# Substitutions in a nanobody modelled against a beta-lactamase

The target was a beta-lactamase from Campylobacteraceae.

Target sequence: MKKITKILVFSIPIFFLGCTAQNQGVKPSATTQSGKQDSQIVQKATTNLAQICDGLSIADCAYKGDKFYNQGDFRSAIYAYDTNCARQDVNSCLKMAKMFEKGEGVSVSKAAALDIYERACYSGNTPSCKDMQRLQK

Starting nanobody (numbered sequentially, not by an antibody scheme): QVQLQESGGGLVQAGGSLRLSCAASGTTSTIILTGWYRQAPGKEREFVATIEDDGSTDYADSVKGRFTISRDNAKNTVYLQMNSLKPEDTAVYYCAVAALLFGTKEYWGQGTQVTVSS

Predicted complex (target, then binder):
Amino acid sequence: MKKITKILVFSIPIFFLGCTAQNQGVKPSATTQSGKQDSQIVQKATTNLAQICDGLSIADCAYKGDKFYNQGDFRSAIYAYDTNCARQDVNSCLKMAKMFEKGEGVSVSKAAALDIYERACYSGNTPSCKDMQRLQK
Amino acid sequence: QVQLQESGGGLVQAGGSLRLSCAASGTTSTIILTGWYRQAPGKEREFVATIEDDGSTDYADSVKGRFTISRDNAKNTVYLQMNSLKPEDTAVYYCAVAALLFGTKEYWGQGTQVTVSS
């Protein structure tokens, strides 16, 4: 059962194109399911936080994350930065890395911070190379 | 990437106790929440208990006072102590985690069977 459910909602149910098309033999369970609808652990942990940047640009999500951070709501901040980091916003990734080092919104994790700094360093962010080396010692 | 391994299931008489274990490996330092879920035959999976990385816990009403979730960070293991077991608790119990880094991700174990005989 639990294997069901990473079947994501596809962005285009172009069913309104008017083809009563065939679709046959295919398991339509994908159409009745969105990955988030079946993800009980994520919904429980992240109900409002998984939606924190829904529909926001990288810039607007970063602004929202910064606002939460400055208010001391580190849990909301790190979810916003993580959403942006998944969209390759390096600045948000680096803010997450520092939050993992300090235990802001998450437990302290040098390993998570190191992973971020390594990826940023190898992508050309020179300051991250120093942070990477510092955590490797 | 996180891998989870449940253990501790088995057959027990009503009124008895079991302790389930969920051992995590891989990038476990990004885990922010661990939970136990269960699925009885013919039923949908249901929430049992969660523990957050700050130690906060939550329980389904049907298990409050009987089940306790706890964590041993040194072993990267979360436990579910199940006391005063009832036949209604019979199910496959699954451990799951929510983890950060490059988007929130969900990882599940394979499940362990708990059978409570009346």

All structures and binding outcomes here were predicted by computation, and none was measured experimentally.

## 1. Ile32Arg/Gly103Pro/Glu106Thr

In the starting nanobody, CDR1 residue Ile32 lay against target Tyr79. In CDR3, the Gly103 backbone hydrogen-bonded to target Asp82, and Glu106 to target Ser39 and the Ile41 backbone. Predicted binding was much weaker for the mutant, which could not be placed reliably. Proline lacks a backbone NH and may have broken the bond to Asp82, although any of the substitutions could have been responsible.

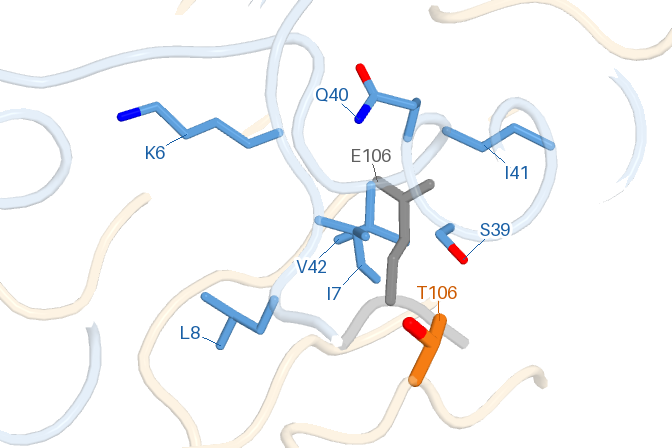
Glu106Thr near target Ser39, Ile41 and Val42, with the old side chain gray, the new one orange and target residues blue. Here and below, any dashes link polar atoms that lie close in one sampled model; the discussion ignores those that don't recur across predictions.

## 2. Val97Tyr/Glu106Gln

CDR3 residue Val97 only grazed target Ile41, while Glu106 was hydrogen-bonded to the same target loop. This mutant underperformed the parent in silico. Tyr97 found no lasting partner, Gln106 merely brushed target Leu8 and Thr46, and binder Ser29 lost its hydrogen bond to target Ser109. The lost polar contacts probably contributed.

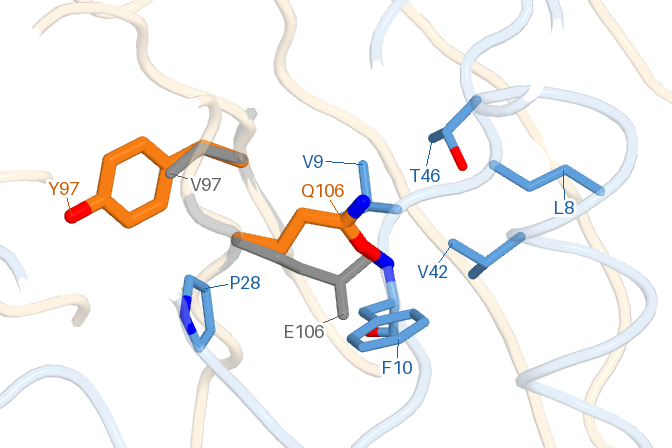
Val97Tyr/Glu106Gln near target Leu8, Val42 and Thr46, with the parent overlaid on the new pose.

## 3. Asp58Gln/Leu101Phe/Gly103Arg

Asp58 in CDR2 formed a salt bridge with target Lys44. CDR3 residue Leu101 rested on target Asp115 and Ile116 and, like Gly103, bonded to target Asp82 through its backbone. The calculation strongly disfavored the mutant and gave no dependable complex. Removing a charge pair while enlarging two residues around Asp82 may have disturbed both sites.

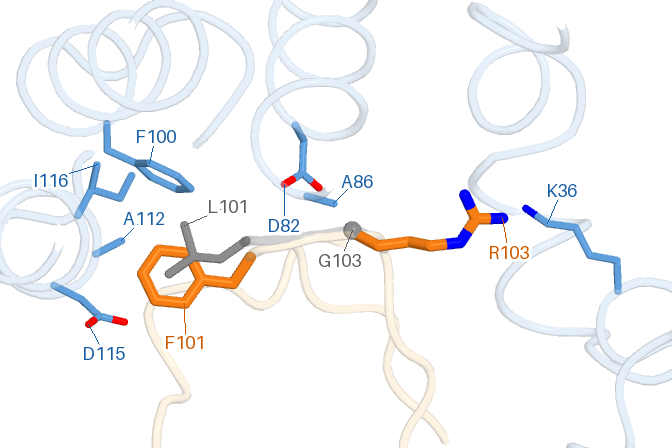
Leu101Phe/Gly103Arg overlaid on the parent's pose, near target Asp82, Asp115 and Ile116.

## 4. Ile32Val

This substitution shortened the CDR1 side chain that met target Tyr79. Predicted binding was essentially unchanged, and the parent was kept. Val32 made glancing contact with target Arg75, Tyr79 and Val106, and the salt bridge from binder Asp58 to target Lys44 disappeared. Neither that bridge nor the extra carbon of isoleucine appeared essential.

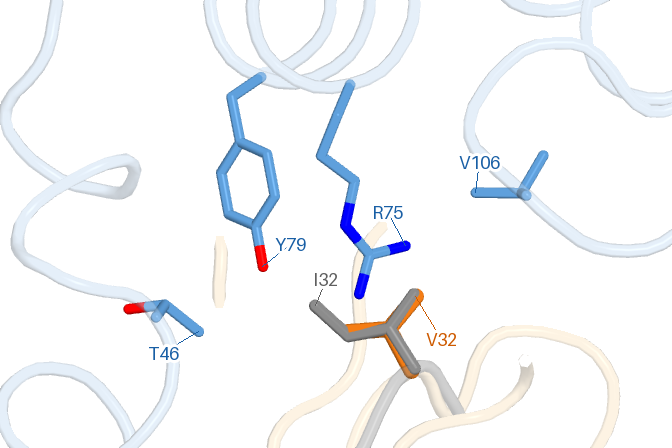
Ile32Val near target Arg75, Tyr79 and Val106.

## 5. Thr104Val

Thr104 in CDR3 sat against target Val42. The valine mutant performed about as well as the parent in silico and was not retained. Val104 contacted target Ala50 and Tyr79, with a backbone hydrogen bond to Asp82. These gains may have been offset by the shift in pose, which drew binder Leu33 and Ala96 off target Ile41 and broke the bond from binder Glu106 to target Ser39.

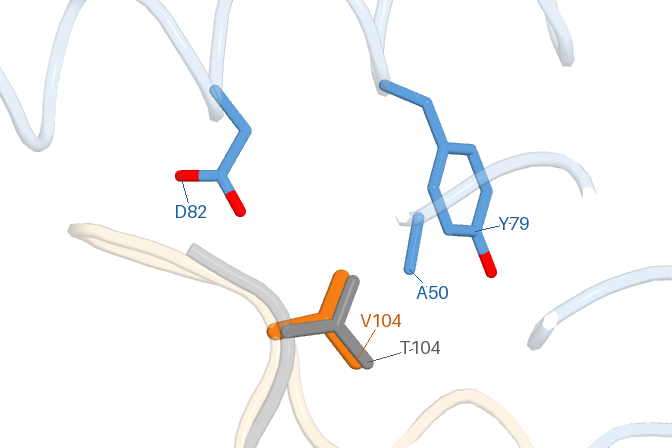
Thr104Val near target Ala50, Tyr79 and Asp82, with the parent overlaid on the new pose.

## 6. Thr30Val/Leu100Asp/Gly103Arg

CDR1 residue Thr30 lightly touched target Ala112. In CDR3, Leu100 nestled among target Ile78, Tyr79, Asp82 and Phe100, and Gly103 bonded to Asp82. Predicted binding fell sharply, and the mutant's position was uncertain. A carboxylate in a largely hydrophobic site beside an acidic residue was a plausible cause, but was not tested alone here.

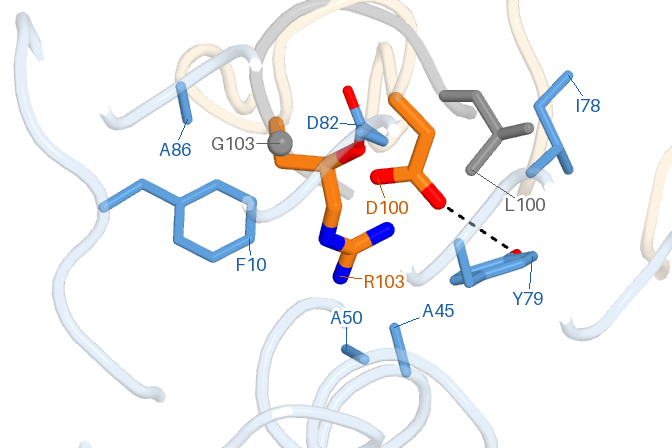
Leu100Asp/Gly103Arg near target Ile78, Tyr79 and Asp82.

## 7. Ala98Thr/Gly103Ala/Thr104Ile

Within CDR3, Ala98 skimmed target Ile41, Gly103 bonded to target Asp82 and Thr104 met target Val42. The combination was disfavored by the calculation. Ile104 reached target Ala50 and Tyr79, but Thr98 only brushed target Leu8, and Ala103 no longer bonded to Asp82. Binder Leu33 and Tyr37 also left Ile41. Even a methyl group at position 103 may have displaced the backbone, though its effect was not isolated.

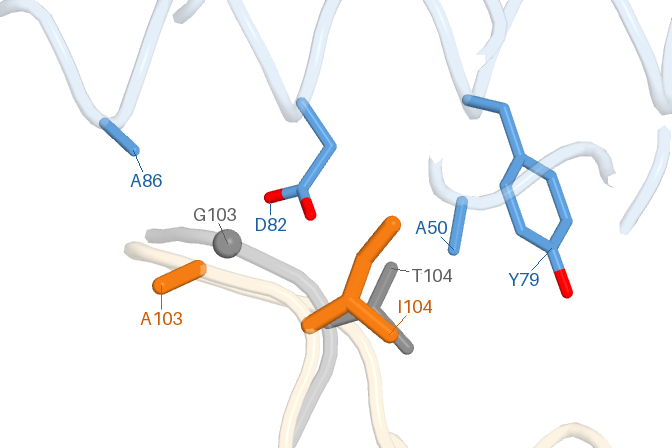
Gly103Ala/Thr104Ile near target Ala50, Tyr79 and Asp82, with the parent overlaid on the new pose.

## 8. Ser29Trp/Ile32Tyr/Glu106Leu

In CDR1, Ser29 hydrogen-bonded to target Ser109 and Ile32 touched target Tyr79, while Glu106 in CDR3 bonded to target Ser39 and Ile41. The mutant underperformed by a wide margin in silico, yielding no trustworthy binding geometry. The aromatic rings may have crowded CDR1, and leucine could not reproduce the side-chain hydrogen bonds of glutamate.

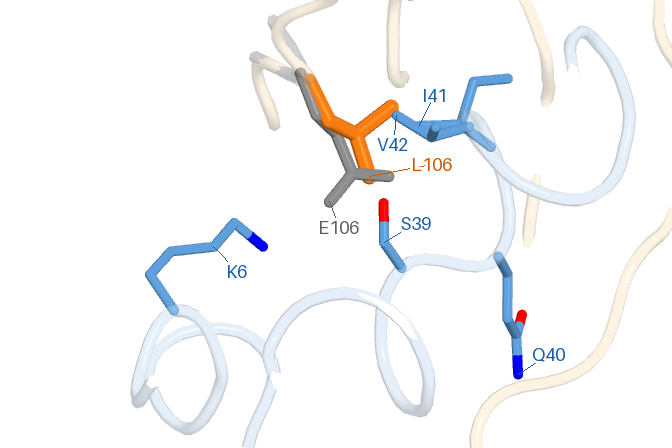
Glu106Leu overlaid on the parent's pose, near target Ser39, Ile41 and Val42.

## 9. Val97Leu/Glu106Trp

These CDR3 substitutions replaced Val97, at the edge of target Ile41, and Glu106, which engaged target Ser39, Ile41 and Val42. Predicted binding was weaker. Leu97 made no persistent contact, and Trp106 retained only Val42. Binder Thr30 gained target Phe100, but binder Leu33 lost its hydrophobic partners and Asp58 its salt bridge. The added bulk apparently did not compensate for the lost polar interactions.

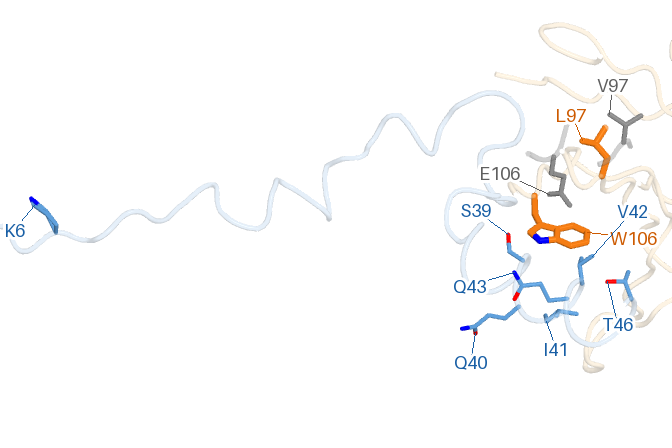
Val97Leu/Glu106Trp near target Ser39, Ile41 and Val42.

## 10. Leu33Ile/Phe102Tyr

Leu33 in CDR1 contacted target Ile41 and Ala45. Phe102 in CDR3 lay against target Cys85 and Arg119, with its backbone bonded to Asp82. The mutant outperformed the starting design in silico and became the parent. Tyr102 preserved the ring's contacts and added hydrogen bonds to target Asp115 and Arg119, whereas Ile33 had no consistent partner. The new hydroxyl was the likelier source of the gain, although the substitutions were not separated.

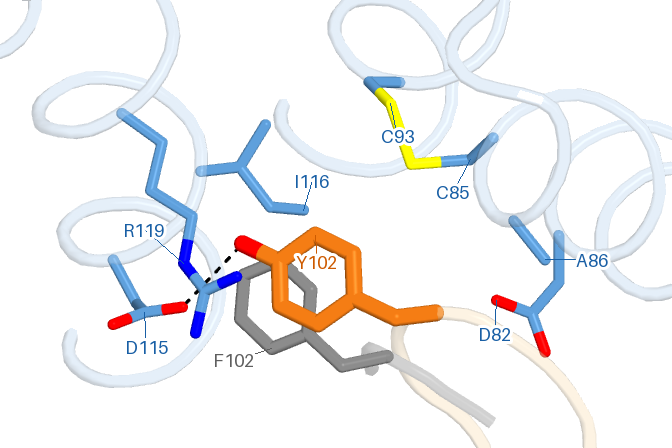
Phe102Tyr near target Asp82, Cys85, Asp115 and Arg119.

## 11. Thr104Pro

In the new parent, CDR3 residue Thr104 touched target Tyr79 and made a backbone hydrogen bond to Asp82. Predicted binding was stronger with proline, which was carried forward. Pro104 gave up the hydrogen bond but fitted against both target residues, and binder Ile32 gained target Val106. Since valine had brought no benefit in the earlier parent, proline's restraint of the loop may have mattered more than hydrophobicity.

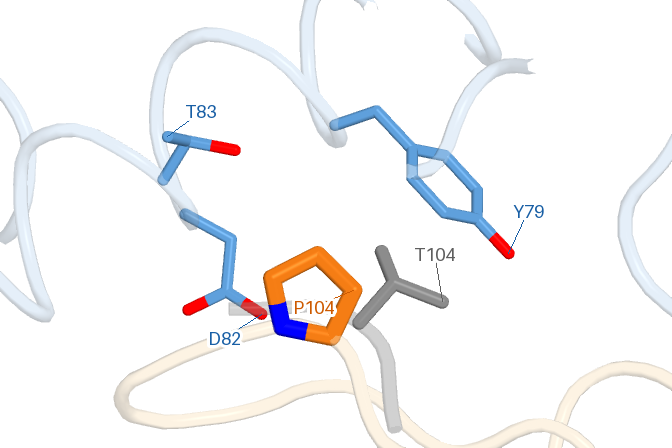
Thr104Pro near target Tyr79, Asp82 and Thr83, with the parent overlaid on the new pose.

## 12. Thr30Val

Thr30 in CDR1 had only marginal contact with target Phe100 and Ala112. The calculation favored the mutant, making it the next parent. Val30 settled against Phe100, and binder Leu101 gained Ala112, although binder Ile32 left target Val106. A methyl group probably suited this aromatic surface better than a hydroxyl. The result suggested that the other substitutions had caused the decline in mutant 6.

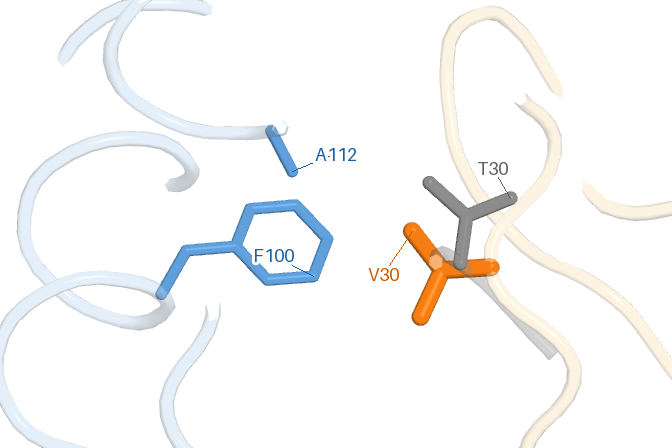
Thr30Val near target Phe100 and Ala112.

## 13. Leu100Asp

CDR3 residue Leu100 was lodged against target Ile78, Tyr79 and Asp82. With aspartate, predicted binding was far weaker. The nanobody adopted a different pose, in which Asp100 had no stable contact with the target. This single substitution thus sufficed for a large loss, probably by removing hydrophobic packing and bringing a negative charge toward Asp82.

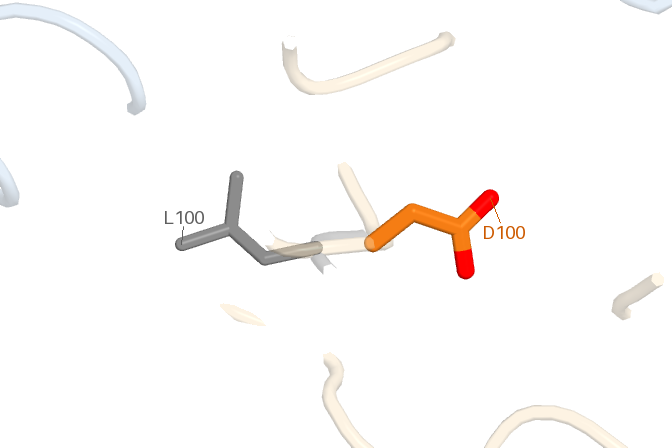
Leu100Asp with the parent overlaid on the new pose and no target residue close enough to be drawn.

## 14. Tyr107His

Tyr107, at the end of CDR3, did not consistently touch the target. The calculation showed no clear preference, so the parent was retained. His107 also stayed out of contact, which probably explained the tolerance despite a shift in pose.

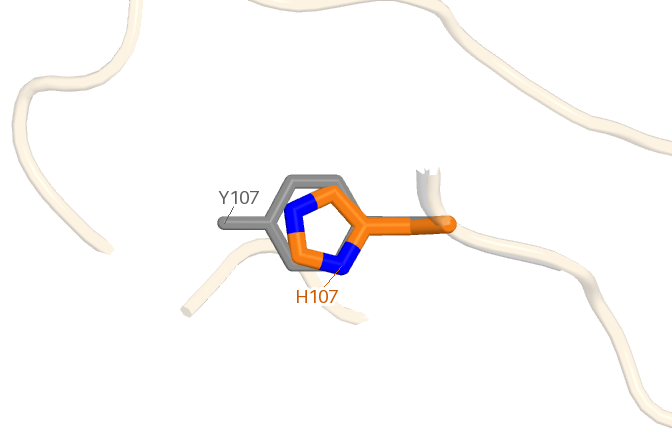
Tyr107His with the parent overlaid on the new pose and no target residue within drawing range.

## 15. Ala96Leu/Tyr102Phe/Tyr107Asn

In CDR3, Ala96 grazed target Ile41, Tyr102 hydrogen-bonded to target Asp82, Asp115, Ile116 and Arg119, and Tyr107 had no regular partner. The mutant underperformed in silico. Leu96 reached target Phe10, Asn107 remained unengaged, and binder Tyr37 lost Ile41. Phe102 kept the ring packing and the backbone bond to Asp82 but none of the other hydrogen bonds. This agreed with a role for the hydroxyl without isolating it.

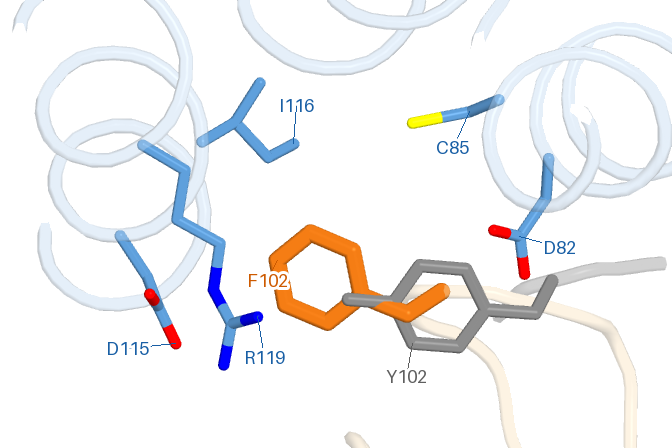
Tyr102Phe near target Asp82, Asp115, Ile116 and Arg119.

## 16. Leu100Ile

An isomer replaced the CDR3 leucine that contacted target Ile78, Tyr79 and Asp82. Predicted binding stayed about the same, and leucine was kept. Ile100 retained Ile78 and Tyr79 and exchanged Asp82 for target Phe100. Together with the aspartate result, this suggested that hydrophobic character mattered more than exact branching.

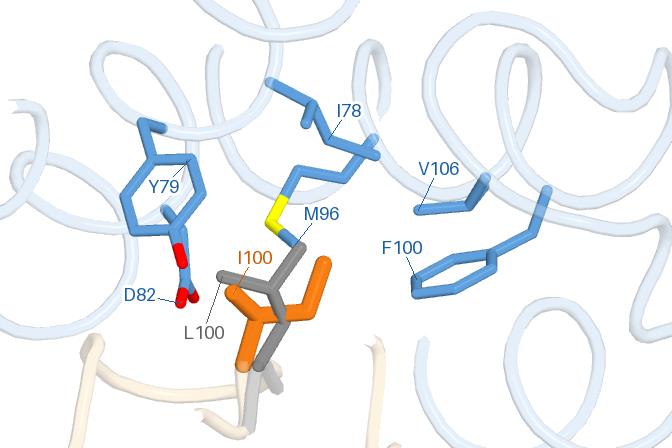
Leu100Ile near target Ile78, Tyr79, Asp82 and Phe100.

## 17. Thr28Val/Ile32Val/Ala98Glu

In CDR1, Thr28 lacked a lasting contact and Ile32 rested on target Arg75 and Tyr79. Ala98 in CDR3 touched target Ile41. The mutant was favored by the calculation and replaced the parent. In a different pose, Val28 met target Ala111, Ala112 and Asp115, Val32 met target Val106, and Glu98 lay against target Tyr79 and hydrogen-bonded to it. Ile32Val alone had been neutral in the starting design, so the new contacts at 28 and 98 were plausible contributors, but individual credit could not be assigned.

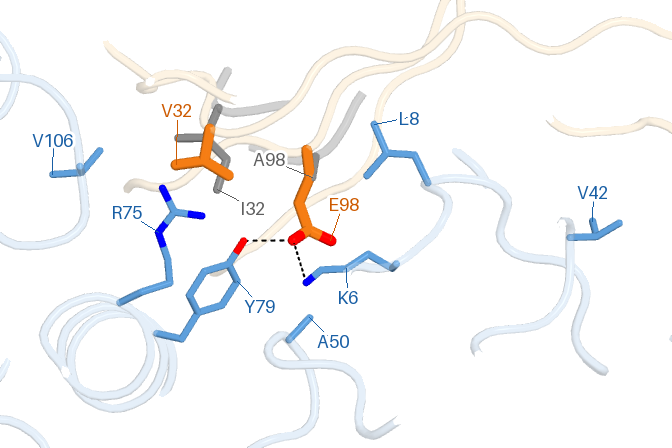
Ile32Val/Ala98Glu near target Arg75, Tyr79 and Val106.

## Final design and interface preferences

The best design was mutant 17, carrying Thr28Val/Thr30Val/Ile32Val/Leu33Ile/Ala98Glu/Phe102Tyr/Thr104Pro. Its predicted binding was far stronger than that of the starting nanobody, and its interface was modelled with confidence.

Final sequence: QVQLQESGGGLVQAGGSLRLSCAASGTVSVIVITGWYRQAPGKEREFVATIEDDGSTDYADSVKGRFTISRDNAKNTVYLQMNSLKPEDTAVYYCAVEALLYGPKEYWGQGTQVTVSS

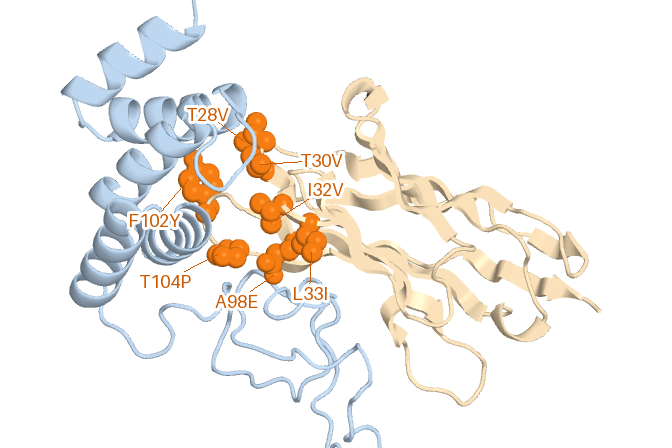
The final complex, with the target pale blue, the binder pale orange and side chains that differ from the start as orange spheres.

The predictions favored a CDR3 anchored on the target's helices, with the backbone of binder residues 101 to 103 hydrogen-bonded to target Asp82. Binder position 100 suited leucine or isoleucine against target Ile78 and Tyr79, and position 104 suited proline. Less directly, the results supported tyrosine at 102, bonding to target Asp115 and Arg119, and glutamate at 98, bonding to Tyr79.

In CDR1, the favored design placed valines at 28, 30 and 32 against target Ala111, Ala112, Phe100 and Val106, although only Val30 showed a gain on its own. In CDR2, Glu52 and Asp53 formed salt bridges with target Arg75 in both the starting and final models, but were never varied. Contacts with the target's N-terminal loops changed between poses and offered less certain guidance.

The clearest feature to avoid was aspartate at binder position 100. Every mutant that replaced Gly103 or Glu106, or enlarged Ile32, was also disfavored. Each carried other substitutions too, so the predictions gave more tentative support to keeping glycine at 103, glutamate at 106 and a compact aliphatic residue at 32.